Researcher: A tyrosine on one of the target's helices meets side chains from two helices of our starting design. The target is a bacterial putative restriction endonuclease domain-containing protein, and the design is a three-helix minibinder of 67 residues.

Target sequence: MLKEDDRVELIEGRMYEMTPIGLRHMALVKRLGMFFSKQAGDKFIVGIQDGIRLSEYIEVYPDITILKFKDDFYVKGYPDPENDILLIIEVADKSLKYDRDRKLPLYAGAKVLEVWIVNLQEGVVEVYQYPDSKKKEYTLIRRVSGGEIKPLKLEDITLLLTQITQILKPNNG

Starting binder: SRLVEAFERRVEEIAREAKTLREFSRRGARLFKRTVALAPDDDEGLEMGDRAEEIAAEFVERLEAAQ

Predicted complex (target, then binder):
């Protein structure tokens, strides 16, 4: 019979061997990162799992951040959430409730214009637009299961869900 | 749960080792992303995130007290 301490060590060992479990998450981050990076030019900057400061005491690491283009690539300081962050994308499976219930309010409070949650549990993209920073909520919410998504501040950019269906809905969307 | 307790212990170790908010936040976020995939459901994922936030708040208090 395993003792409690032995079971904890087994769980901790599994925590360090995460590669097979997170493959869909990693694949989507790569696929979406490539999609935006190929179109960036001098129009915007793509951050992949980069640090974003929402306030003096809050730093987050979104899966993908799309930033206003700046010549110094932000070497002089963190992006301003309201003015410099054009889009945040979170890819979520087991973090889904945390992303919705804890991170979204932080983004809205910081006045981040647009957030996507790529919901791996349901195979949809949840699009959150127009923050109400006092209520810490987004005023426009869409669930996209097919067709296309156009980010608010990236007017020449259109994501067709067919471009990610293989990863988002691997056996039947 | 055992997974949440193991995760929490590891975040506490990061908090003891980290010298800056950036170091703590980067290591903590990476650990969370890797560990939350092991959760049986997103209720446990939420609990893991909540524990990390509690530790982060304590870490910030310690950084402020050390100034």
């Amino acid at each position: 019979m395993l003792k409690e301490d032995d079971r904890v060590e087994l769980i901790e060992g599994r925590m360090y061997e995460m590669t097979p479990i997170g493959l869909r998450h990693m694949a989507l981050v790569k696929r979406l990162g490539m999609f935006f990076s190929k179109q960036a030019g001098d129009k915007f900057i793509v951050g992949i799992q980069d640090g974003i400061r929402l306030s003096e005491y809050i730093e987050v690491y979104p899966d993908i951040t799309i930033l206003k283009f700046k010549d110094d690539f932000y070497v002089k300081g963190y992006p301003d959430p309201e003015n410099d962050i054009l889009l945040i994308i979170e890819v979520a499976d087991k973090s889904l409730k945390y992303d919705r219930d804890r991170k979204l309010p932080l983004y809205a409070g910081a006045k981040v214009l647009e957030v996507w949650i790529v919901n791996l549990q349901e195979g949809v993209v949840e699009v959150y637009q127009y923050p109400d920073s006092k209520k810490k909520e987004y005023t426009l919410i869409r669930r996209v299961s097919g067709g296309e998504i156009k980010p608010l501040k990236l007017e020449d950019i259109t994501l067709l869900l067919t471009q990610i269906t293989q990863i988002l809905k691997p056996n039947n969307g | 749960s055992r997974l949440v307790e193991a995760f929490e212990r590891r975040v506490e170790e990061i908090a003891r080792e980290a010298k800056t908010l950036r170091e703590f936040s980067r290591r903590g976020a990476r650990l969370f992303k890797r560990t939350v995939a092991l959760a049986p459901d997103d209720d446990e994922g939420l609990e893991m995130g909540d524990r990390a936030e509690e530790i982060a708040a304590e870490f910030v208090e310690r950084l402020e007290a050390a100034q």

Modeller: That tyrosine is the target's Tyr98, with Lys94, Lys97 and Arg102 nearby. Every structure and binding effect here is a model's prediction, not an experimental result.

Researcher: What happens with asparagine in place of the binder's Val36 and glutamine in place of Asp42?

Modeller: That design ranks far worse than the start, which remains the incumbent, our best so far. Val36, on helix 2, packs against the target's Lys94 and Ser95. Asp42, on helix 3, touches the target's Lys94 and Lys97 and hydrogen-bonds to Gln121. The variant has no reliable pose. Losing a nonpolar contact or an acid beside lysines could each be responsible.

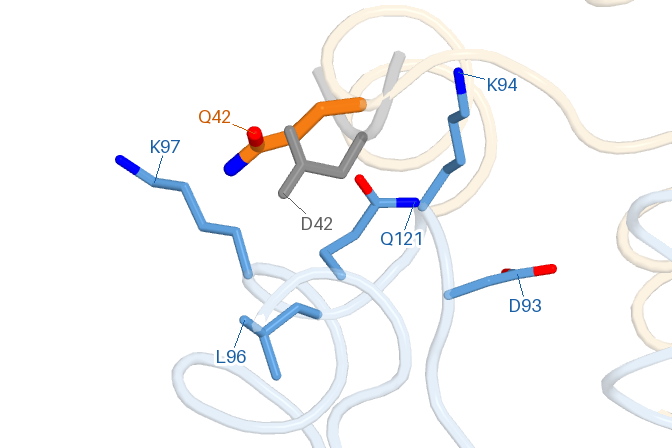
Glutamine in place of Asp42 near the target's Lys94, Lys97 and Gln121, with the old side chain gray, the new one orange and target residues blue. Dashes in these pictures mark polar contacts in a single prediction; a bond that most other predictions lack is treated as absent in the text.

Researcher: And glutamate in place of Asp50, on helix 3?

Modeller: It is expected to enhance affinity and becomes the incumbent. Asp50 forms a salt bridge with the target's Arg102, whereas the longer Glu50 only grazes Arg102 and Tyr98. The binder's Glu53 picks up a bridge to Arg102, so the benefit may come from rearranging that neighborhood.

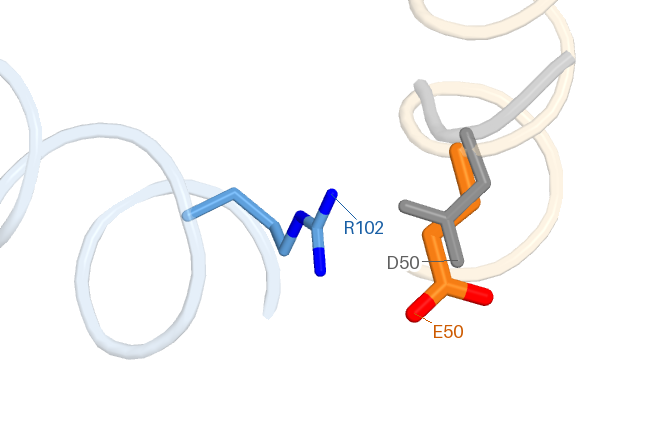
Glutamate in place of Asp50, beside the target's Arg102.

Researcher: How about proline in place of Arg2, with asparagine in place of Glu53?

Modeller: The pair ranks far worse and is dropped. On helix 1, Arg2 pairs with the target's Glu4 and touches Arg7 and Ile11. On helix 3, Glu53 hydrogen-bonds to the target's Tyr98 and bridges to Arg102. Both swaps remove a charge, but the variant's placement is too uncertain to show which matters.

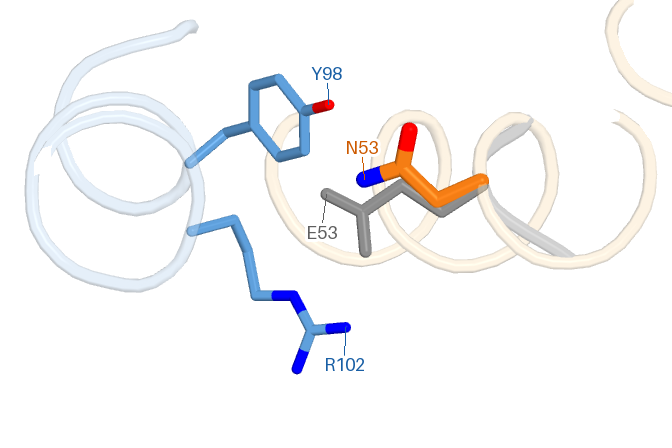
Asparagine in place of Glu53, overlaid on the earlier design's pose, with the target's Tyr98 and Arg102.

Researcher: What does leucine in place of Ala29 do?

Modeller: This swap alone is expected to reduce affinity sharply, so alanine stays. Either side chain packs from helix 2 against the target's Tyr61. The contacts don't explain the loss, though I suspect there is little room beside that ring for more than a methyl group.

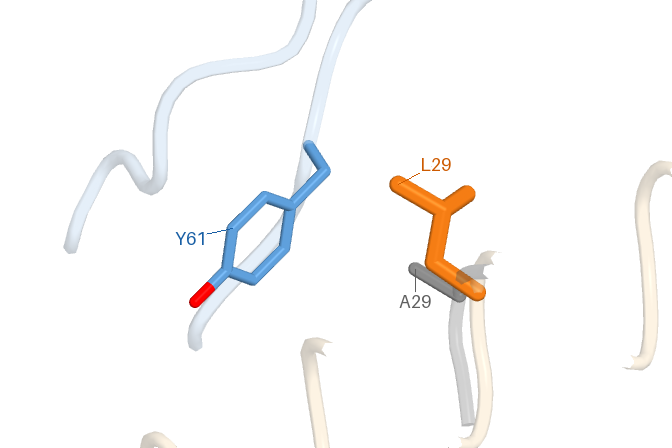
Leucine in place of Ala29, with the target's Tyr61.

Researcher: Suppose we put methionine in place of Leu46.

Modeller: It ranks worse, and leucine is kept. From helix 3, Leu46 lies against the target's Lys97, Tyr98 and Arg102. Methionine reaches those and Asp101 too, but the binder's Asp42 loses its salt bridge to the target's Lys97, and binder Leu3 leaves target Ile11. Leucine's compact, branched shape may seat the binder better.

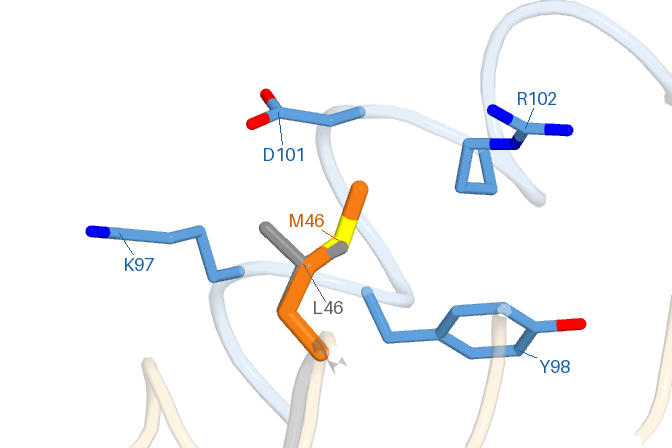
Methionine in place of Leu46, among the target's Lys97, Tyr98, Asp101 and Arg102.

Researcher: What about isoleucine in place of Arg22 and glutamine in place of Val36, both on helix 2?

Modeller: Affinity is expected to be greatly reduced, so neither is adopted. Arg22 rests on the target's Glu59 and hydrogen-bonds to Tyr78, a bond isoleucine's side chain cannot make. Val36 again gives way to a polar amide beside the target's Lys94 and Ser95, and again no dependable pose emerges. That is suggestive, but neither valine swap is made alone.

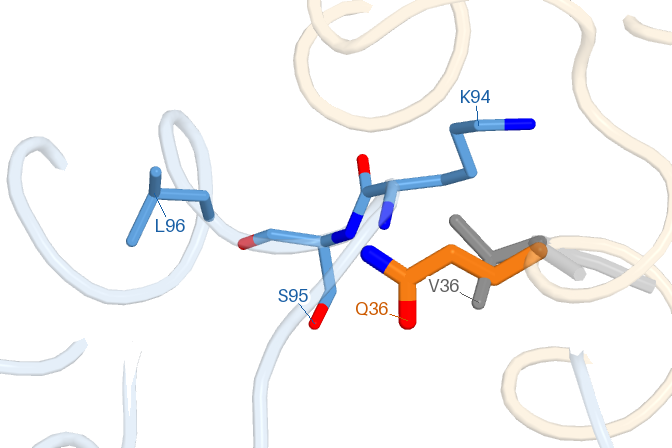
Glutamine in place of Val36, overlaid on the earlier design's pose, near the target's Lys94, Ser95 and Leu96.

Researcher: And arginine in place of Glu5, together with arginine in place of Lys33?

Modeller: This design ranks better, and both swaps carry forward. Glu5, on helix 1, sits near the target's similarly charged Glu4, while Arg5 makes no lasting contact. Lys33, on helix 2, bridges to the target's Asp63 and Glu90 but lies close to its Lys103. Arg33 packs on the target's His25 and Gln49 instead. The binder's Asp42 also loses its bridge to target Lys97. Relieved repulsion or the new packing may outweigh the lost bridges, though neither swap can claim the credit.

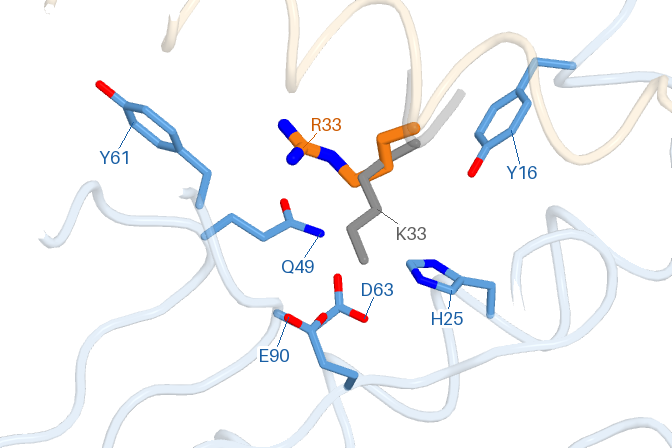
Arginine in place of Lys33, with the target's His25, Gln49, Asp63 and Glu90.

Researcher: How does valine in place of Leu31 fare with tyrosine in place of Arg34?

Modeller: Far worse in the ranking, so the incumbent stands. On helix 2, Leu31 has no persistent target contact and Arg34 only brushes the target's Tyr16. Those contacts don't explain why the variant lacks a trustworthy pose. Valine suits helices less well than leucine, so the binder's own fold might suffer.

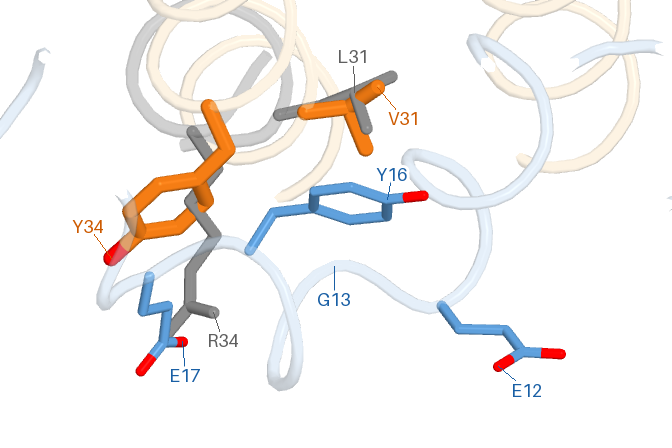
Tyrosine in place of Arg34 and valine in place of Leu31, near the target's Glu12, Tyr16 and Glu17.

Researcher: What comes of valine in place of Ala6 and valine in place of Ala37?

Modeller: Together they are expected to reduce affinity, and both alanines remain. In the incumbent, Ala6 on helix 1 has no stable contact, and Ala37 on helix 2 skims the target's Thr19, Ile21 and Lys94. Val6 reaches the target's Met15 and Val37 its Gly22. The added packing may not repay the cost of beta-branched side chains in helices.

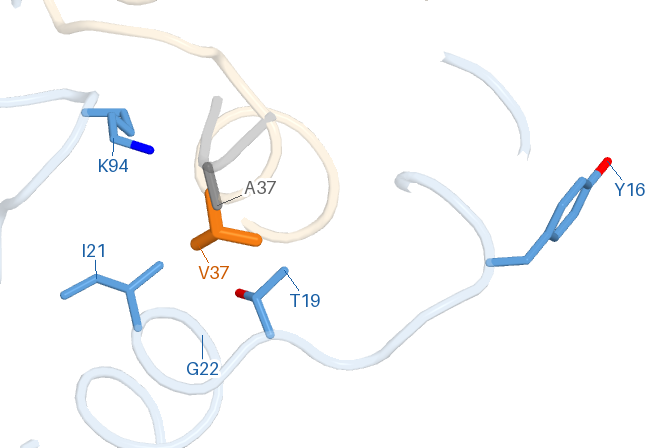
Valine in place of Ala37, near the target's Thr19, Ile21, Gly22 and Lys94.

Researcher: Consider glutamine in place of Leu21 and phenylalanine in place of Leu46.

Modeller: That combination ranks much worse and is set aside. On helix 2, Gln21 keeps leucine's packing on the target's Tyr57 and adds a hydrogen bond to its backbone. Phe46 retains leucine's partners, and binder Glu50 gains a bridge to target Arg102. However, the binder's Arg22 and Ser25 come away from the target's Glu59, and binder Asp43 stops packing on target Lys97. Either swap might be shifting the helices.

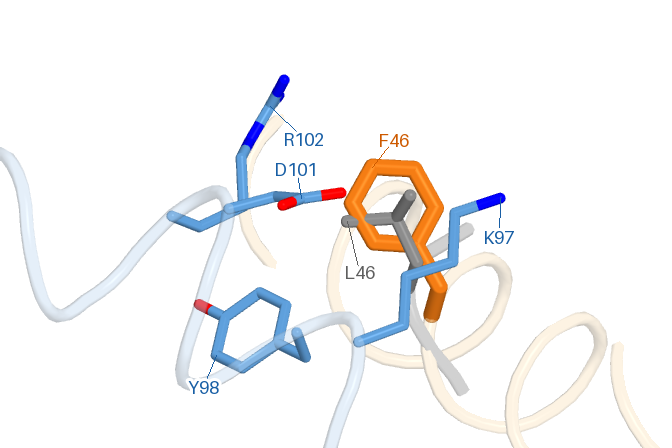
Phenylalanine in place of Leu46, among the target's Lys97, Tyr98, Asp101 and Arg102.

Researcher: What about aspartate in place of Glu53 and arginine in place of Glu64, both on helix 3?

Modeller: The pair is expected to enhance affinity, giving a new incumbent. Asp53 preserves the hydrogen bond to the target's Tyr98 and the bridge to Arg102. Arg64 packs on the target's Tyr57 without glutamate's hydrogen bond. Elsewhere, the binder's Leu21 gains target Glu59, its Leu38 gains target Leu10, and its Asp42 bridges to target Lys97 again, while its Leu46 leaves target Arg102. The whole binder may sit more snugly, but the swaps can't be separated.

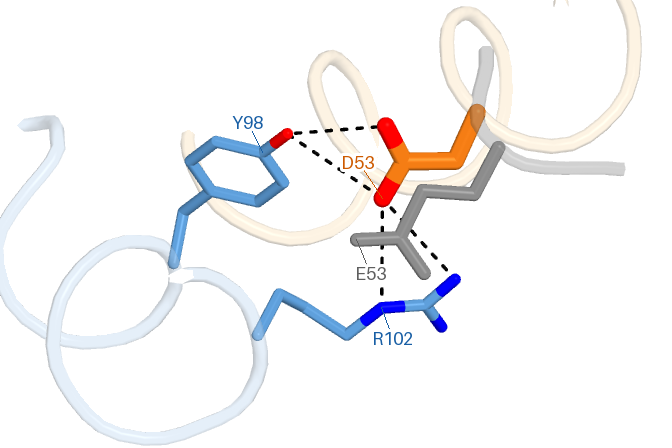
Aspartate in place of Glu53, with the target's Tyr98 and Arg102.

Researcher: And leucine in place of Arg10, on helix 1?

Modeller: A large reduction in affinity is expected, so arginine stays. Arg10 packs against the target's Arg14 despite their like charges, and leucine makes no consistent contact. The binder's Arg2 loses target Asp5, and its Leu3 loses target Arg7 and Val8. Binder Leu38 gains target Arg14 and Met18, and binder Arg64 hydrogen-bonds to target Tyr57, apparently without compensating. Arg10 may help position helix 1.

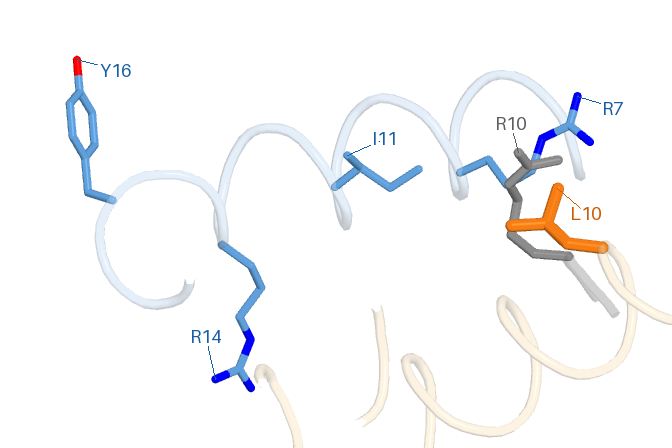
Leucine in place of Arg10, near the target's Arg7, Ile11, Arg14 and Tyr16.

Researcher: What happens with histidine in place of Leu21 and histidine in place of Asp53?

Modeller: The design ranks far worse, and neither is kept. His21 hydrogen-bonds to the backbone of the target's Tyr57 and trades packing on Glu59 for Ile58, while binder Arg22 also leaves Glu59. His53 hydrogen-bonds to the target's Arg102 but gives up the salt bridge and the hold on Tyr98. Either loss could outweigh the new bonds.

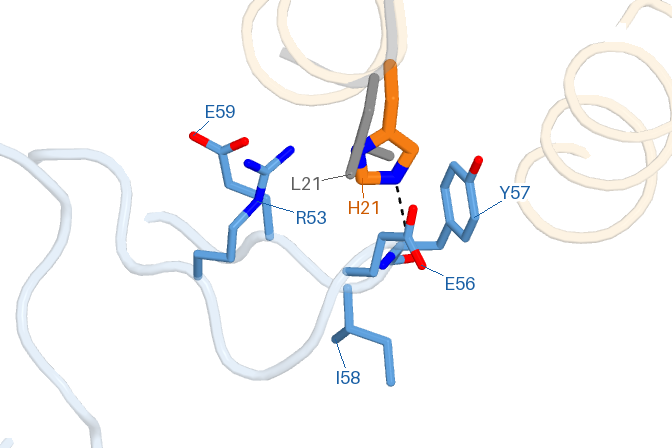
Histidine in place of Leu21, with the target's Tyr57, Ile58 and Glu59.

Researcher: How about leucine in place of Glu50?

Modeller: It ranks about the same, so the incumbent keeps glutamate. By now Glu50 both packs on and bridges to the target's Arg102, and leucine retains only the packing. The charge seems dispensable here, perhaps because the binder's Asp53 already pairs with that arginine.

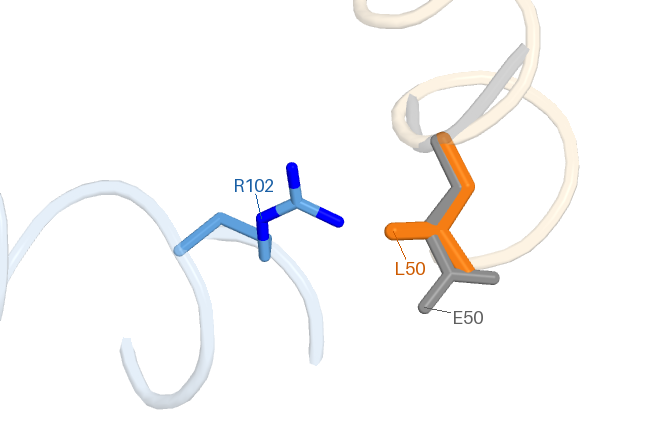
Leucine in place of Glu50, beside the target's Arg102.

Researcher: What does glutamate in place of Arg2 do?

Modeller: Expected affinity is essentially unchanged, and Arg2 remains. Arginine bridges to the target's Asp5, whereas glutamate bridges to its Arg7, so this mixed patch seems to accommodate either charge. The binder's Leu3 loses target Val8, and its Arg30 and Arg34 lose target Glu17, with no evident net cost.

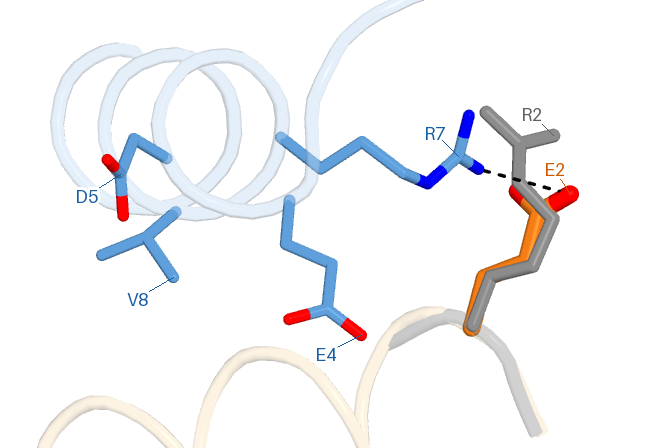
Glutamate in place of Arg2, near the target's Glu4, Asp5, Arg7 and Val8.

Researcher: And glutamate in place of Asp41, in the loop before helix 3?

Modeller: That ranks worse, leaving the incumbent as it is. Both acids only glance off the target's Lys94. Binder Arg10 gains target Ile11, but binder Leu21 loses target Glu59, and binder Arg30 and Arg34 lose target Glu17. The local contact offers no explanation, though aspartate may shape the loop better.

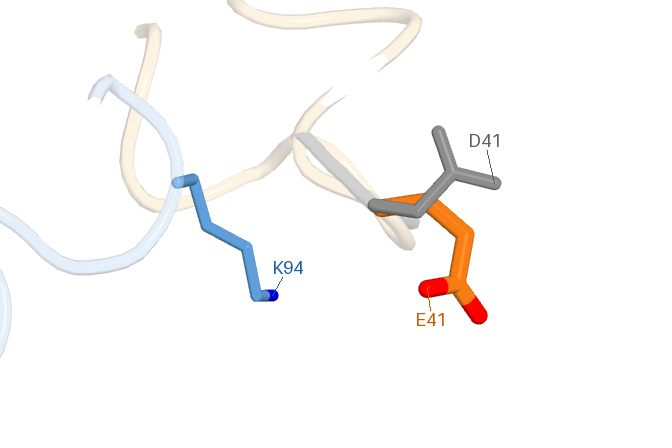
Glutamate in place of Asp41, beside the target's Lys94.

Researcher: Which design comes out best overall?

Modeller: The one carrying Arg5, Arg33, Glu50, Asp53 and Arg64. It ranks far better than the start, and its interface is predicted with confidence.

Final binder: SRLVRAFERRVEEIAREAKTLREFSRRGARLFRRTVALAPDDDEGLEMGERADEIAAEFVERLRAAQ

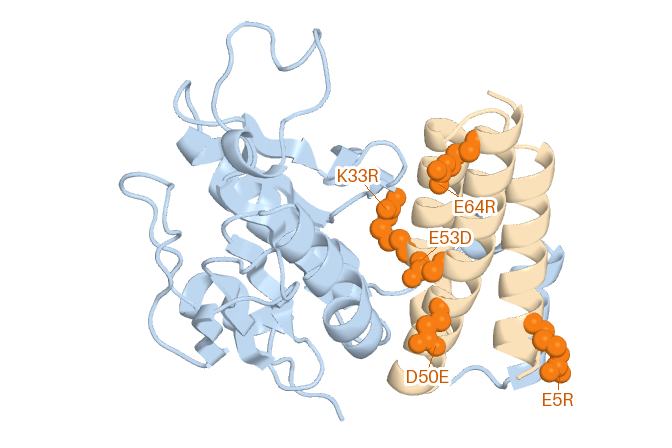
The final complex, with the target pale blue, the binder pale orange and side chains that differ from the start as orange spheres.

Researcher: So what does this target want from a binder?

Modeller: The predictions favor acids and compact nonpolar side chains along the target's Lys94 to Arg102 stretch. The binder supplies Asp42 and Asp43 for Lys97, Asp53 for Tyr98 and Arg102, and packing from Phe32, Val36 and Leu46. At binder position 50, glutamate beats aspartate and leucine does about as well, so reach may matter more than charge.

Across the site, they favor a small Ala29 against the target's Tyr61, and the best design sets Leu21, Val60 and Arg64 on target Tyr57. Its Arg22 bonds to target Tyr78, and its Arg33 lies on target His25 and Gln49. Helix 1 covers target Ile11, with binder Arg10 worth keeping and either charge tolerated at position 2.

Among single swaps, avoid leucine at binder positions 10 and 29, methionine at 46 and glutamate at 41. With less certainty, because they appear only in paired swaps, the predictions also argue against polar side chains at 21 and 36, removing the acid at 42 or 53, and adding valines to the helices.